# Designing a nanobody against an actinomycete nucleotidyltransferase family protein

The target is a nucleotidyltransferase family protein from Actinomycetes, and the sequence used may cover just one domain. The binder is a 112-residue nanobody.

Target sequence: MTTGLLLAAGAGRRMGRPKALVEGWLAHAVATLAGCDDVVVVLGAQAEDARPLLDPFDVTVVVAADWDEGMGASLAAGLAHVAHGGATRCLVTLVDLPDVGSDVVARLLAEPDQPDVLARAAYDGVPGHPVLLGREHWAGVLAISVGDRGARDYLRDHPPTLVECGDLATGVDVDQ

Starting nanobody: EVQLVESGGGLVQAGGSLRLSCVASGITSGLPFMAWYRQPPGNERDWVATINSNKIKSADSVKGRFTVSRDNAKNTLYLQMNSLEPEDTATYYCWDILRNIWGQGTLVTVSS

This is the structural model for those sequences.
């Protein structure tokens, strides 16, 4: 059982609008996760405006009340929700990756269906998203996902398997 | 290059039925994640229905009246619209969500 976790809570300050409200981005990101058994979407900035964009999809929405504190708060809200369910793996992705398609997600999902799996997409050797977290890693990630601190420190201390995806996408996030 | 072309729109009386088609060209891997949207005159686009490989989800306003289907051999998405109401009057669009490609739209007018 693999849950897709989409982080879409940020205000998009460089863009001047929340990234979840960029035309097509939220729907695209959800669609890339269709290979997962279920999908959780974390909203924050202007969540009431973004929520209707998810009506077409069978997803669970989590609103991170402390989204303004940063990525760590959003990840913690989403992963805590996932941890209450029965999934053994969580695939974390971001809303600002329009070049990353379902083929990248499928490649990551092909990693072992084991609770200790730890993998992340790489693009010509440069680590990026999505990140695949086996259940055994969730408590450690949650412990450090505060404020603007996401999973980076955990992944530094627990190096993931890099899954090369440069043939499929550039993996570049869009912040302009 | 993937292109989507909707057809089958037209004028129909309330209570009637209509079947829309969305034909995709330039595809090699099928249409696994598609949606129908509609834009009533002077209004924003509204979601109608979504088809994922295993699931169909429809807006409450059309549930039970509209059915989505797909013919993979023809790379065609369908919207069967039954029990049409004047409020269903709109330009109907198909959307390839993964590729972020929209069709040009087909106009449906439901007269009372």
């Amino acid at each position: 059982m693999t849950t897709g976790l989409l982080l879409a809570a940020g205000a998009g300050r460089r863009m001047g609008r929340p990234k979840a409200l960029v035309e097509g981005w939220l729907a695209h990101a959800v669609a890339t996760l269709a290979g997962c058994d279920d999908v959780v979407v974390v909203l924050g900035a202007q969540a009431e405006d973004a929520r209707p964009l998810l009506d077409p999809f069978d997803v669970t929405v989590v609103v991170a009340a402390d989204w303004d504190e940063g990525m760590g708060a959003s990840l913690a809200a989403g992963l805590a929700h996932v941890a209450h369910g029965g999934a053994t793996r969580c695939l974390v992705t971001l809303v600002d990756l329009p070049d990353v398609g379902s083929d990248v997600v499928a490649r990551l999902l092909a990693e072992p269906d084991q609770p200790d799996v730890l993998a992340r997409a790489a693009y010509d050797g440069v680590p990026g998203h999505p990140v695949l977290l086996g259940r055994e890693h969730w408590a450690g990630v949650l412990a450090i996902s505060v404020g603007d601190r996401g999973a980076r420190d955990y992944l530094r201390d627990h190096p993931p398997t890099l899954v090369e995806c440069g043939d499929l996408a550039t993996g570049v996030d869009v912040d302009q | 290059e993937v292109q989507l072309v909707e057809s089958g729109g037209g004028l129909v009386q309330a209570g009637g039925s209509l079947r829309l088609s969305c034909v995709a060209s330039g595809i090699t891997s099928g249409l696994p994640f598609m949606a129908w949207y509609r834009q009533p005159p002077g209004n924003e686009r509204d979601w109608v229905a979504t088809i994922n490989s295993n699931k169909i989800k429809s807006a409450d306003s059309v549930k039970g009246r509209f059915t989505v289907s797909r013919d993979n051999a023809k790379n065609t998405l369908y919207l069967q619209m039954n029990s049409l109401e004047p409020e269903d009057t709109a330009t109907y669009y198909c959307w390839d969500i993964l590729r972020n490609i929209w069709g040009q739209g087909t106009l449906v007018t439901v007269s009372s």

The site takes in a largely helical stretch from target Glu23 to Asp37, the segment from Asp55 to Asp58, and the area around Pro98 and Ser102. Numbering is sequential along each chain and follows no antibody scheme.

All structures and binding outcomes here come from computation, not measurement. Each trial changes the best design so far, called the parent, and is compared with it.

## Trial 1: N52L

Binder Asn52, in CDR2, only grazes target Ala34. With leucine there, the nanobody is predicted to bind far better.

Leu52 packs against target Ala31, Ala34 and Phe57, while binder Phe33 trades its contact with Phe57 for one with target Ser102. Alanine methyls and a phenyl ring offer an amide little, so covering them with a hydrocarbon side chain probably explains the gain. N52L is carried forward.

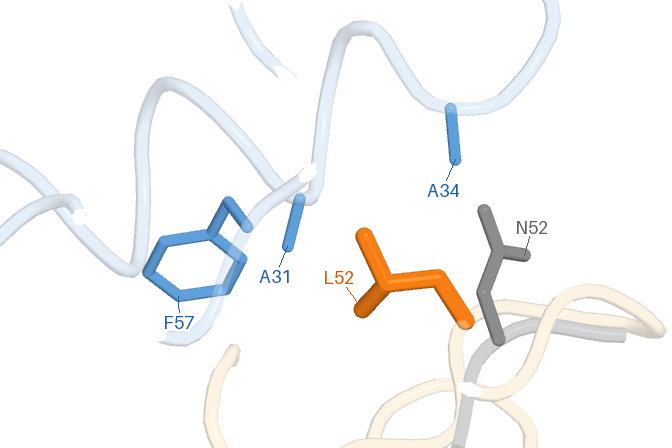
N52L beside target Ala31, Ala34 and Phe57, with the old side chain gray, the new one orange and target residues blue. Each close-up shows one of several predicted models, with close polar atoms joined by dashes; the discussion ignores those that don't recur across predictions.

## Trial 2: F33L/K55E

Binder Phe33, in CDR1, rests on target Ala31, Ala34 and Ser102, and Lys55, in CDR2, brushes target Ala34, Cys36 and Asp37. This variant is predicted to bind far worse.

It has no reliable pose. Leucine may underfill the ring's space, or glutamate may be repelled by Asp37, but the two substitutions cannot be separated. Neither is kept.

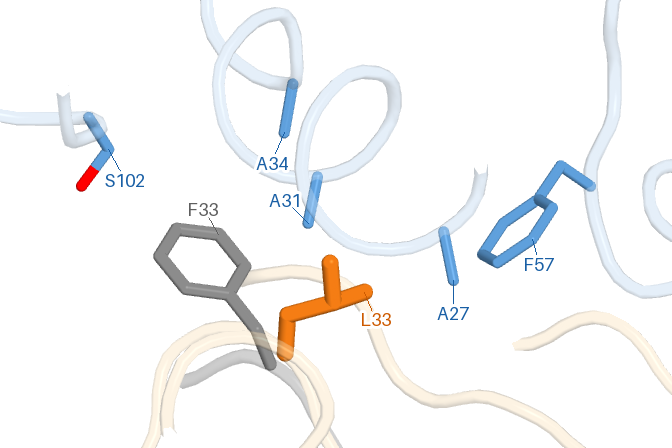
F33L laid onto the parent's pose, near target Ala27, Ala31, Ala34, Phe57 and Ser102.

## Trial 3: L98D

In CDR3, binder Leu98 lies against target His28 and Ala31. Aspartate here gives a design predicted to bind far worse.

Asp98 hydrogen-bonds to target Ser102 and, through backbone, to His28. However, binder Phe33 loses Ala31, and binder Thr50 loses both its hydrogen bond to the target Pro56 backbone and its packing on Phe57. Those wider losses may matter more than the local exchange. Leu98 stays.

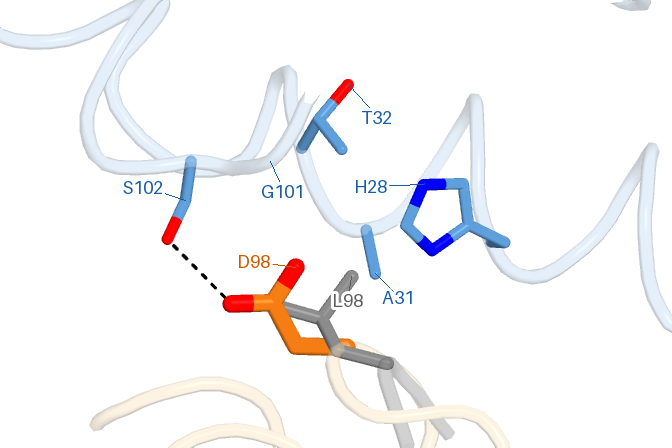
L98D with target His28, Ala31, Thr32, Gly101 and Ser102.

## Trial 4: I97G

Binder Ile97, also in CDR3, packs on target Ala27, Ala31 and Phe57. The glycine variant is predicted to bind far worse and is dropped.

No convincing complex emerges. Removing the side chain probably leaves a hole in the nonpolar interface, and glycine may also loosen the loop.

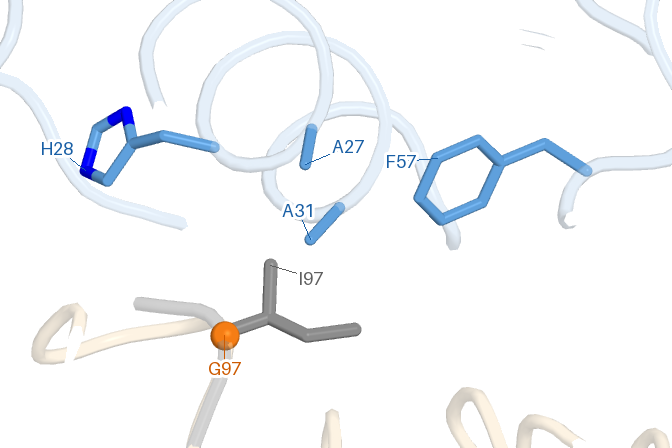
I97G laid onto the parent's pose, near target Ala27, His28, Ala31 and Phe57.

## Trial 5: L52Y

Binder Leu52 covers target Ala31, Ala34 and Phe57. When tyrosine replaces it, the nanobody is predicted to bind far worse.

The pose is too uncertain to read contacts from. A long, rigid ring with a polar tip plausibly fits this patch less well than leucine, which remains in the parent.

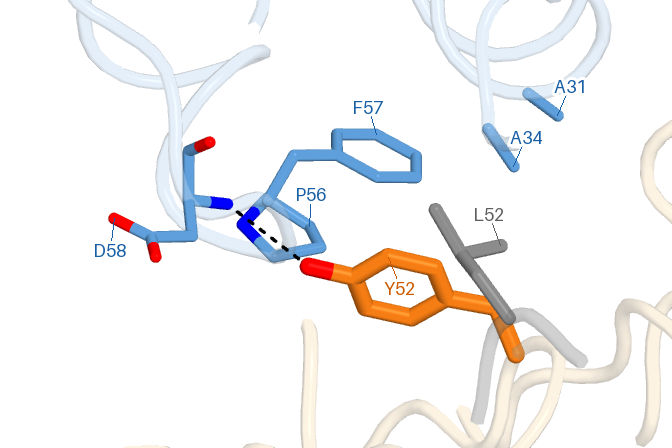
L52Y with target Ala31, Ala34, Pro56, Phe57 and Asp58.

## Trial 6: P32N/N100M

Binder Pro32, in CDR1, has no consistent target contact, and Asn100, in CDR3, just reaches target Glu23. Together the substitutions give a design predicted to bind better.

Asn32 also stays clear of the target, but Met100 packs on target Gly24, Trp25, His28 and Pro98. Elsewhere, binder Trp95 reaches Gly24, Leu98 gains a backbone hydrogen bond to His28, and Lys57 forms a salt bridge with target Asp58.

A flexible, nonpolar methionine should suit these ring-rich surroundings. Still, removing proline could alter CDR1, so neither substitution gets sole credit. Both are carried forward.

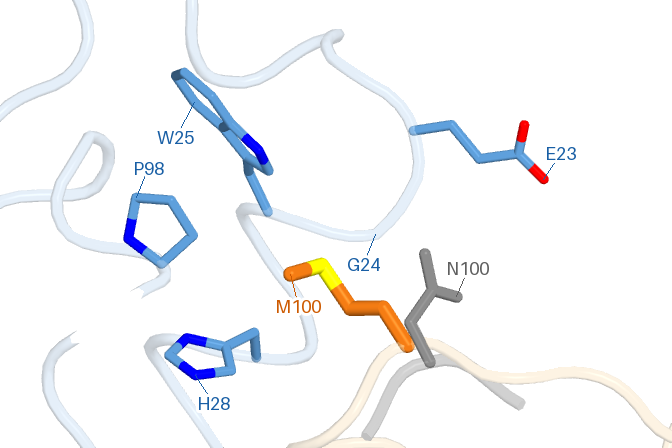
N100M with target Glu23, Gly24, Trp25, His28 and Pro98.

## Trial 7: I97L/L98T

Binder Ile97 sits on target Ala27, Ala31 and Phe57. Leu98 packs on target His28, Ala31 and Thr32, with a backbone hydrogen bond to His28. The double variant is predicted to bind worse.

Leu97 keeps isoleucine's partners and adds a backbone hydrogen bond to His28. Thr98 retains only its backbone bond, and binder Trp95 loses Ala27. Thinner packing along the helix is a plausible cause, though either substitution could be responsible. The parent stands.

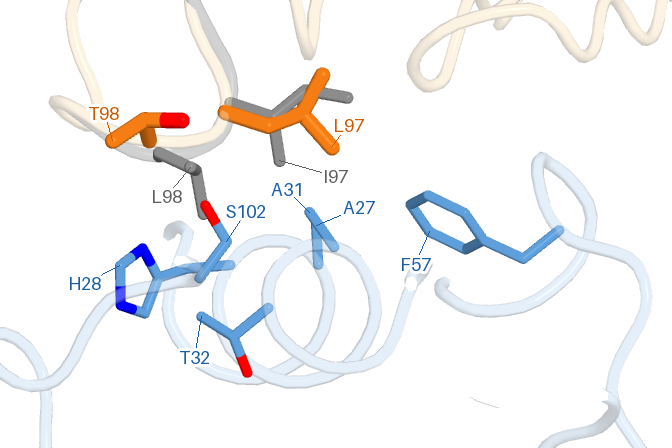
I97L/L98T with target Ala27, His28, Ala31, Thr32, Phe57 and Ser102.

## Trial 8: L98D

This substitution returns in a parent that now carries P32N/N100M, with binder Leu98 against target His28, Ala31 and Thr32. This time the variant is predicted to bind about as well as its parent.

Asp98 keeps the backbone bond to His28, packs on target Gly101 and Ser102, and hydrogen-bonds to Ser102. Binder Thr50 again loses Phe57, but the other losses of trial 3 do not recur. Perhaps this parent holds its pose well enough for polar contacts to replace leucine's packing. With no gain, Leu98 is retained.

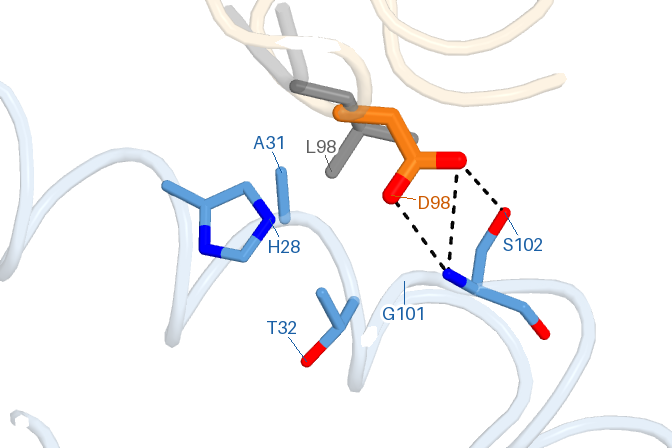
L98D in the newer parent, with target His28, Ala31, Thr32, Gly101 and Ser102.

## Trial 9: K57E

Binder Lys57, in CDR2, hydrogen-bonds to the backbone of target Asp55 and Phe57, packs on Phe57 and pairs with Asp58. Reversing its charge yields a nanobody predicted to bind far worse.

No dependable pose is found. Glutamate cannot donate hydrogen bonds to backbone carbonyls and would face an acidic segment, which probably repels it. Lys57 stays.

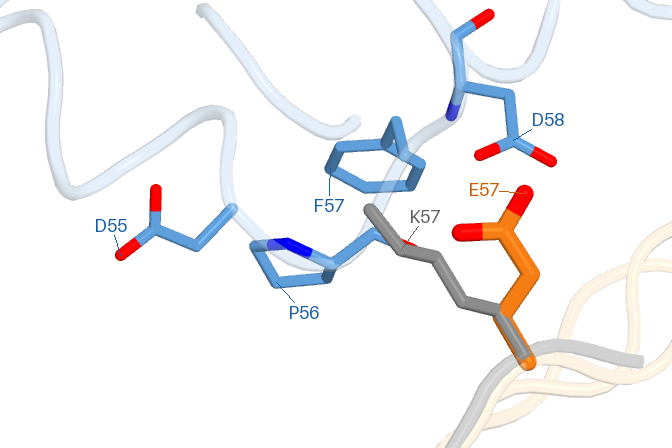
K57E laid onto the parent's pose, near target Asp55, Pro56, Phe57 and Asp58.

## Trial 10: S53L

Binder Ser53, in CDR2, makes no lasting contact with the target. The leucine version is predicted to bind better.

Leu53 reaches target Ala34, and the other contacts are unchanged. It likely extends the nonpolar cover that neighboring Leu52 gives this end of the helix. S53L joins the parent.

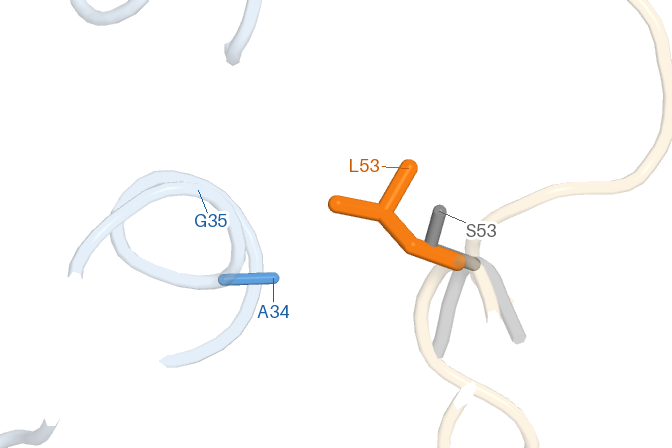
S53L beside target Ala34 and Gly35.

## Trial 11: F33Y

Tyrosine adds a hydroxyl to binder Phe33, which packs on target Ala31, Ala34 and Ser102. Predicted binding is essentially unchanged.

Tyr33 keeps that packing and hydrogen-bonds to Ser102. The new bond may only repay the cost of taking the hydroxyl out of water. Phe33 is retained.

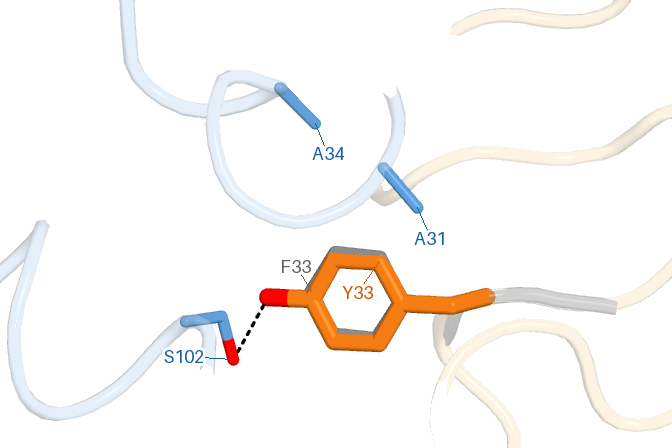
F33Y with target Ala31, Ala34 and Ser102.

## Trial 12: F33W/W95Q

Binder Phe33 touches target Ala31, Ala34 and Ser102, while Trp95, in CDR3, lies over target Gly24 and Ala27. Changing both produces a design predicted to bind worse.

Trp33 hydrogen-bonds to the Ala31 backbone and packs on Ala31 and Ser102, but loses Ala34. Gln95 has no persistent contact. Small target residues leave a surface that a broad ring covers well, so losing Trp95 may be costly, although its effect is not isolated. Both substitutions are discarded.

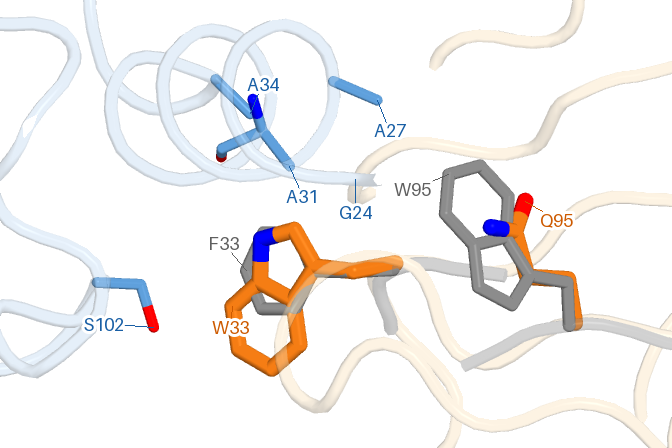
F33W/W95Q with target Gly24, Ala27, Ala31, Ala34 and Ser102.

## Trial 13: I97T

Threonine keeps the branched shape of binder Ile97, which contacts target Ala27, Ala31 and Phe57, but is smaller and polar. The result is predicted to bind far worse.

Thr97 touches the same residues, and binder Leu98 loses its packing on His28. The contacts alone hardly explain so large a drop. A hydroxyl buried in a nonpolar spot, with looser filling, is a reasonable guess. Ile97 stays.

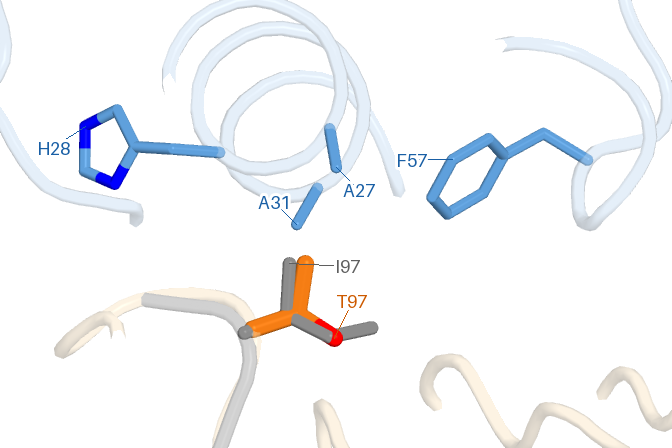
I97T with target Ala27, His28, Ala31 and Phe57.

## Trial 14: K57N

In the current parent, binder Lys57 hydrogen-bonds to the backbone of target Asp55 and Phe57 and packs on Phe57. With asparagine, the nanobody is predicted to bind worse.

Asn57 makes only a hydrogen bond to the target Pro56 backbone. It probably lacks lysine's reach and its attraction to this acidic segment, though a neutral residue costs less than glutamate did. The substitution is not kept.

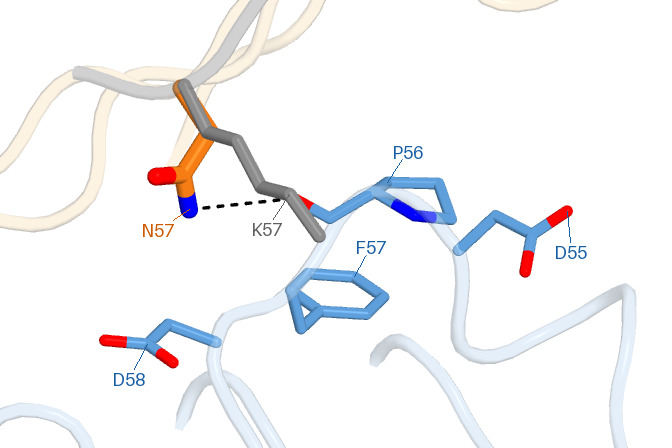
K57N with target Asp55, Pro56, Phe57 and Asp58.

## Trial 15: L52M/L53G

Binder Leu52 packs on target Ala31, Ala34 and Phe57, and Leu53 adds to the contact with Ala34. This pair of substitutions is predicted to bind worse than the parent.

Met52 keeps Ala31 and Phe57, but neither it nor Gly53 packs on Ala34. Binder Thr50 loses its bond to Pro56, while binder Trp102 gains one to target Glu23. Reduced cover of Ala34 would fit trials 1 and 10, though the individual effects are unknown. Both leucines remain.

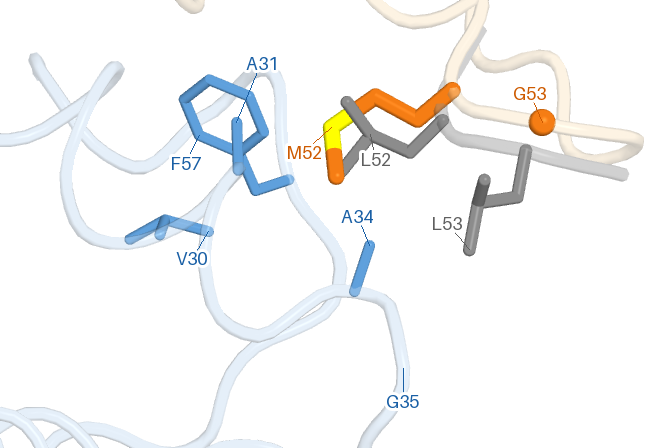
L52M/L53G with target Val30, Ala31, Ala34, Gly35 and Phe57.

## Trial 16: L52Y/K57R

Binder Leu52 rests on target Ala31, Ala34 and Phe57, and Lys57 bonds to the backbone of target Asp55 and Phe57. The combined variant is predicted to bind far worse and is set aside.

Tyr52 keeps leucine's partners and adds packing on target Val30 and a hydrogen bond to its backbone. Arg57 bonds to the Asp55 and Pro56 backbone and packs on Phe57 and Asp58, and binder Trp102 bonds to Glu23. However, binder Thr50 loses Pro56 and Phe57, and Trp95 loses Ala27, suggesting that the bulkier residues shift the binder. L52Y alone fared similarly in trial 5, so arginine's own effect remains open.

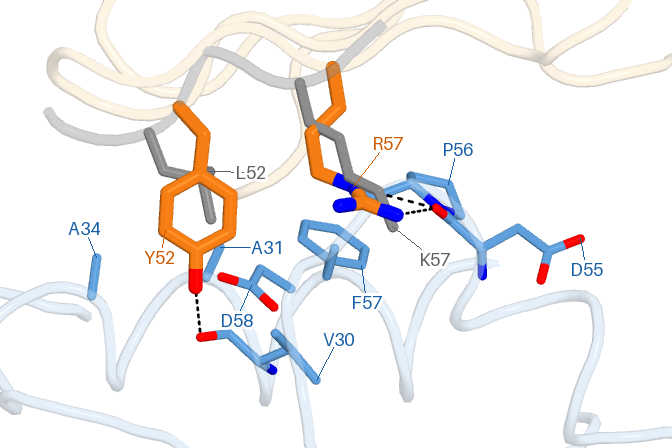
L52Y/K57R with target Val30, Ala31, Ala34, Asp55, Pro56, Phe57 and Asp58.

## The resulting design

The best design is the one from trial 10, carrying P32N/N52L/S53L/N100M. It is predicted to bind far better than the starting nanobody, with a confidently modelled interface.

Final sequence: EVQLVESGGGLVQAGGSLRLSCVASGITSGLNFMAWYRQPPGNERDWVATILLNKIKSADSVKGRFTVSRDNAKNTLYLQMNSLEPEDTATYYCWDILRMIWGQGTLVTVSS

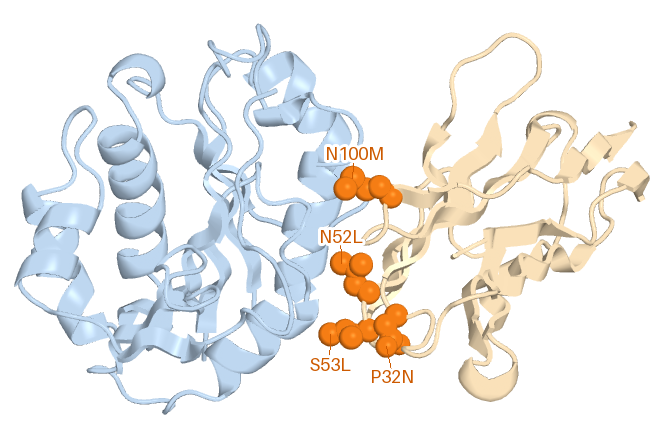
The whole final complex, with the target pale blue, the binder pale orange and side chains that differ from the start as orange spheres.

## What this target wants from a binder

The predictions favor close nonpolar packing over target Ala27, Ala31, Ala34 and Phe57. On the binder, that means leucine at 52, isoleucine at 97, leucine at 53 to extend the cover, and phenylalanine or tyrosine at 33. Trp95 and Met100 continue the interface toward target Gly24 and Trp25, although both were tested only in paired substitutions. Leucine is the safer choice at 98, since tolerance of aspartate depends on the parent.

Along target Asp55 to Asp58, the predictions favor a long, positively charged hydrogen-bond donor, binder Lys57. Beside it, binder Thr50 bonds to the Pro56 backbone and framework Trp47 packs on Asp55 and Pro56.

They disfavor glycine or threonine at binder position 97, tyrosine at 52, and an acidic or short neutral residue at 57. Extra hydrogen bonds bring no predicted gain by themselves here, so preserve the nonpolar fit first.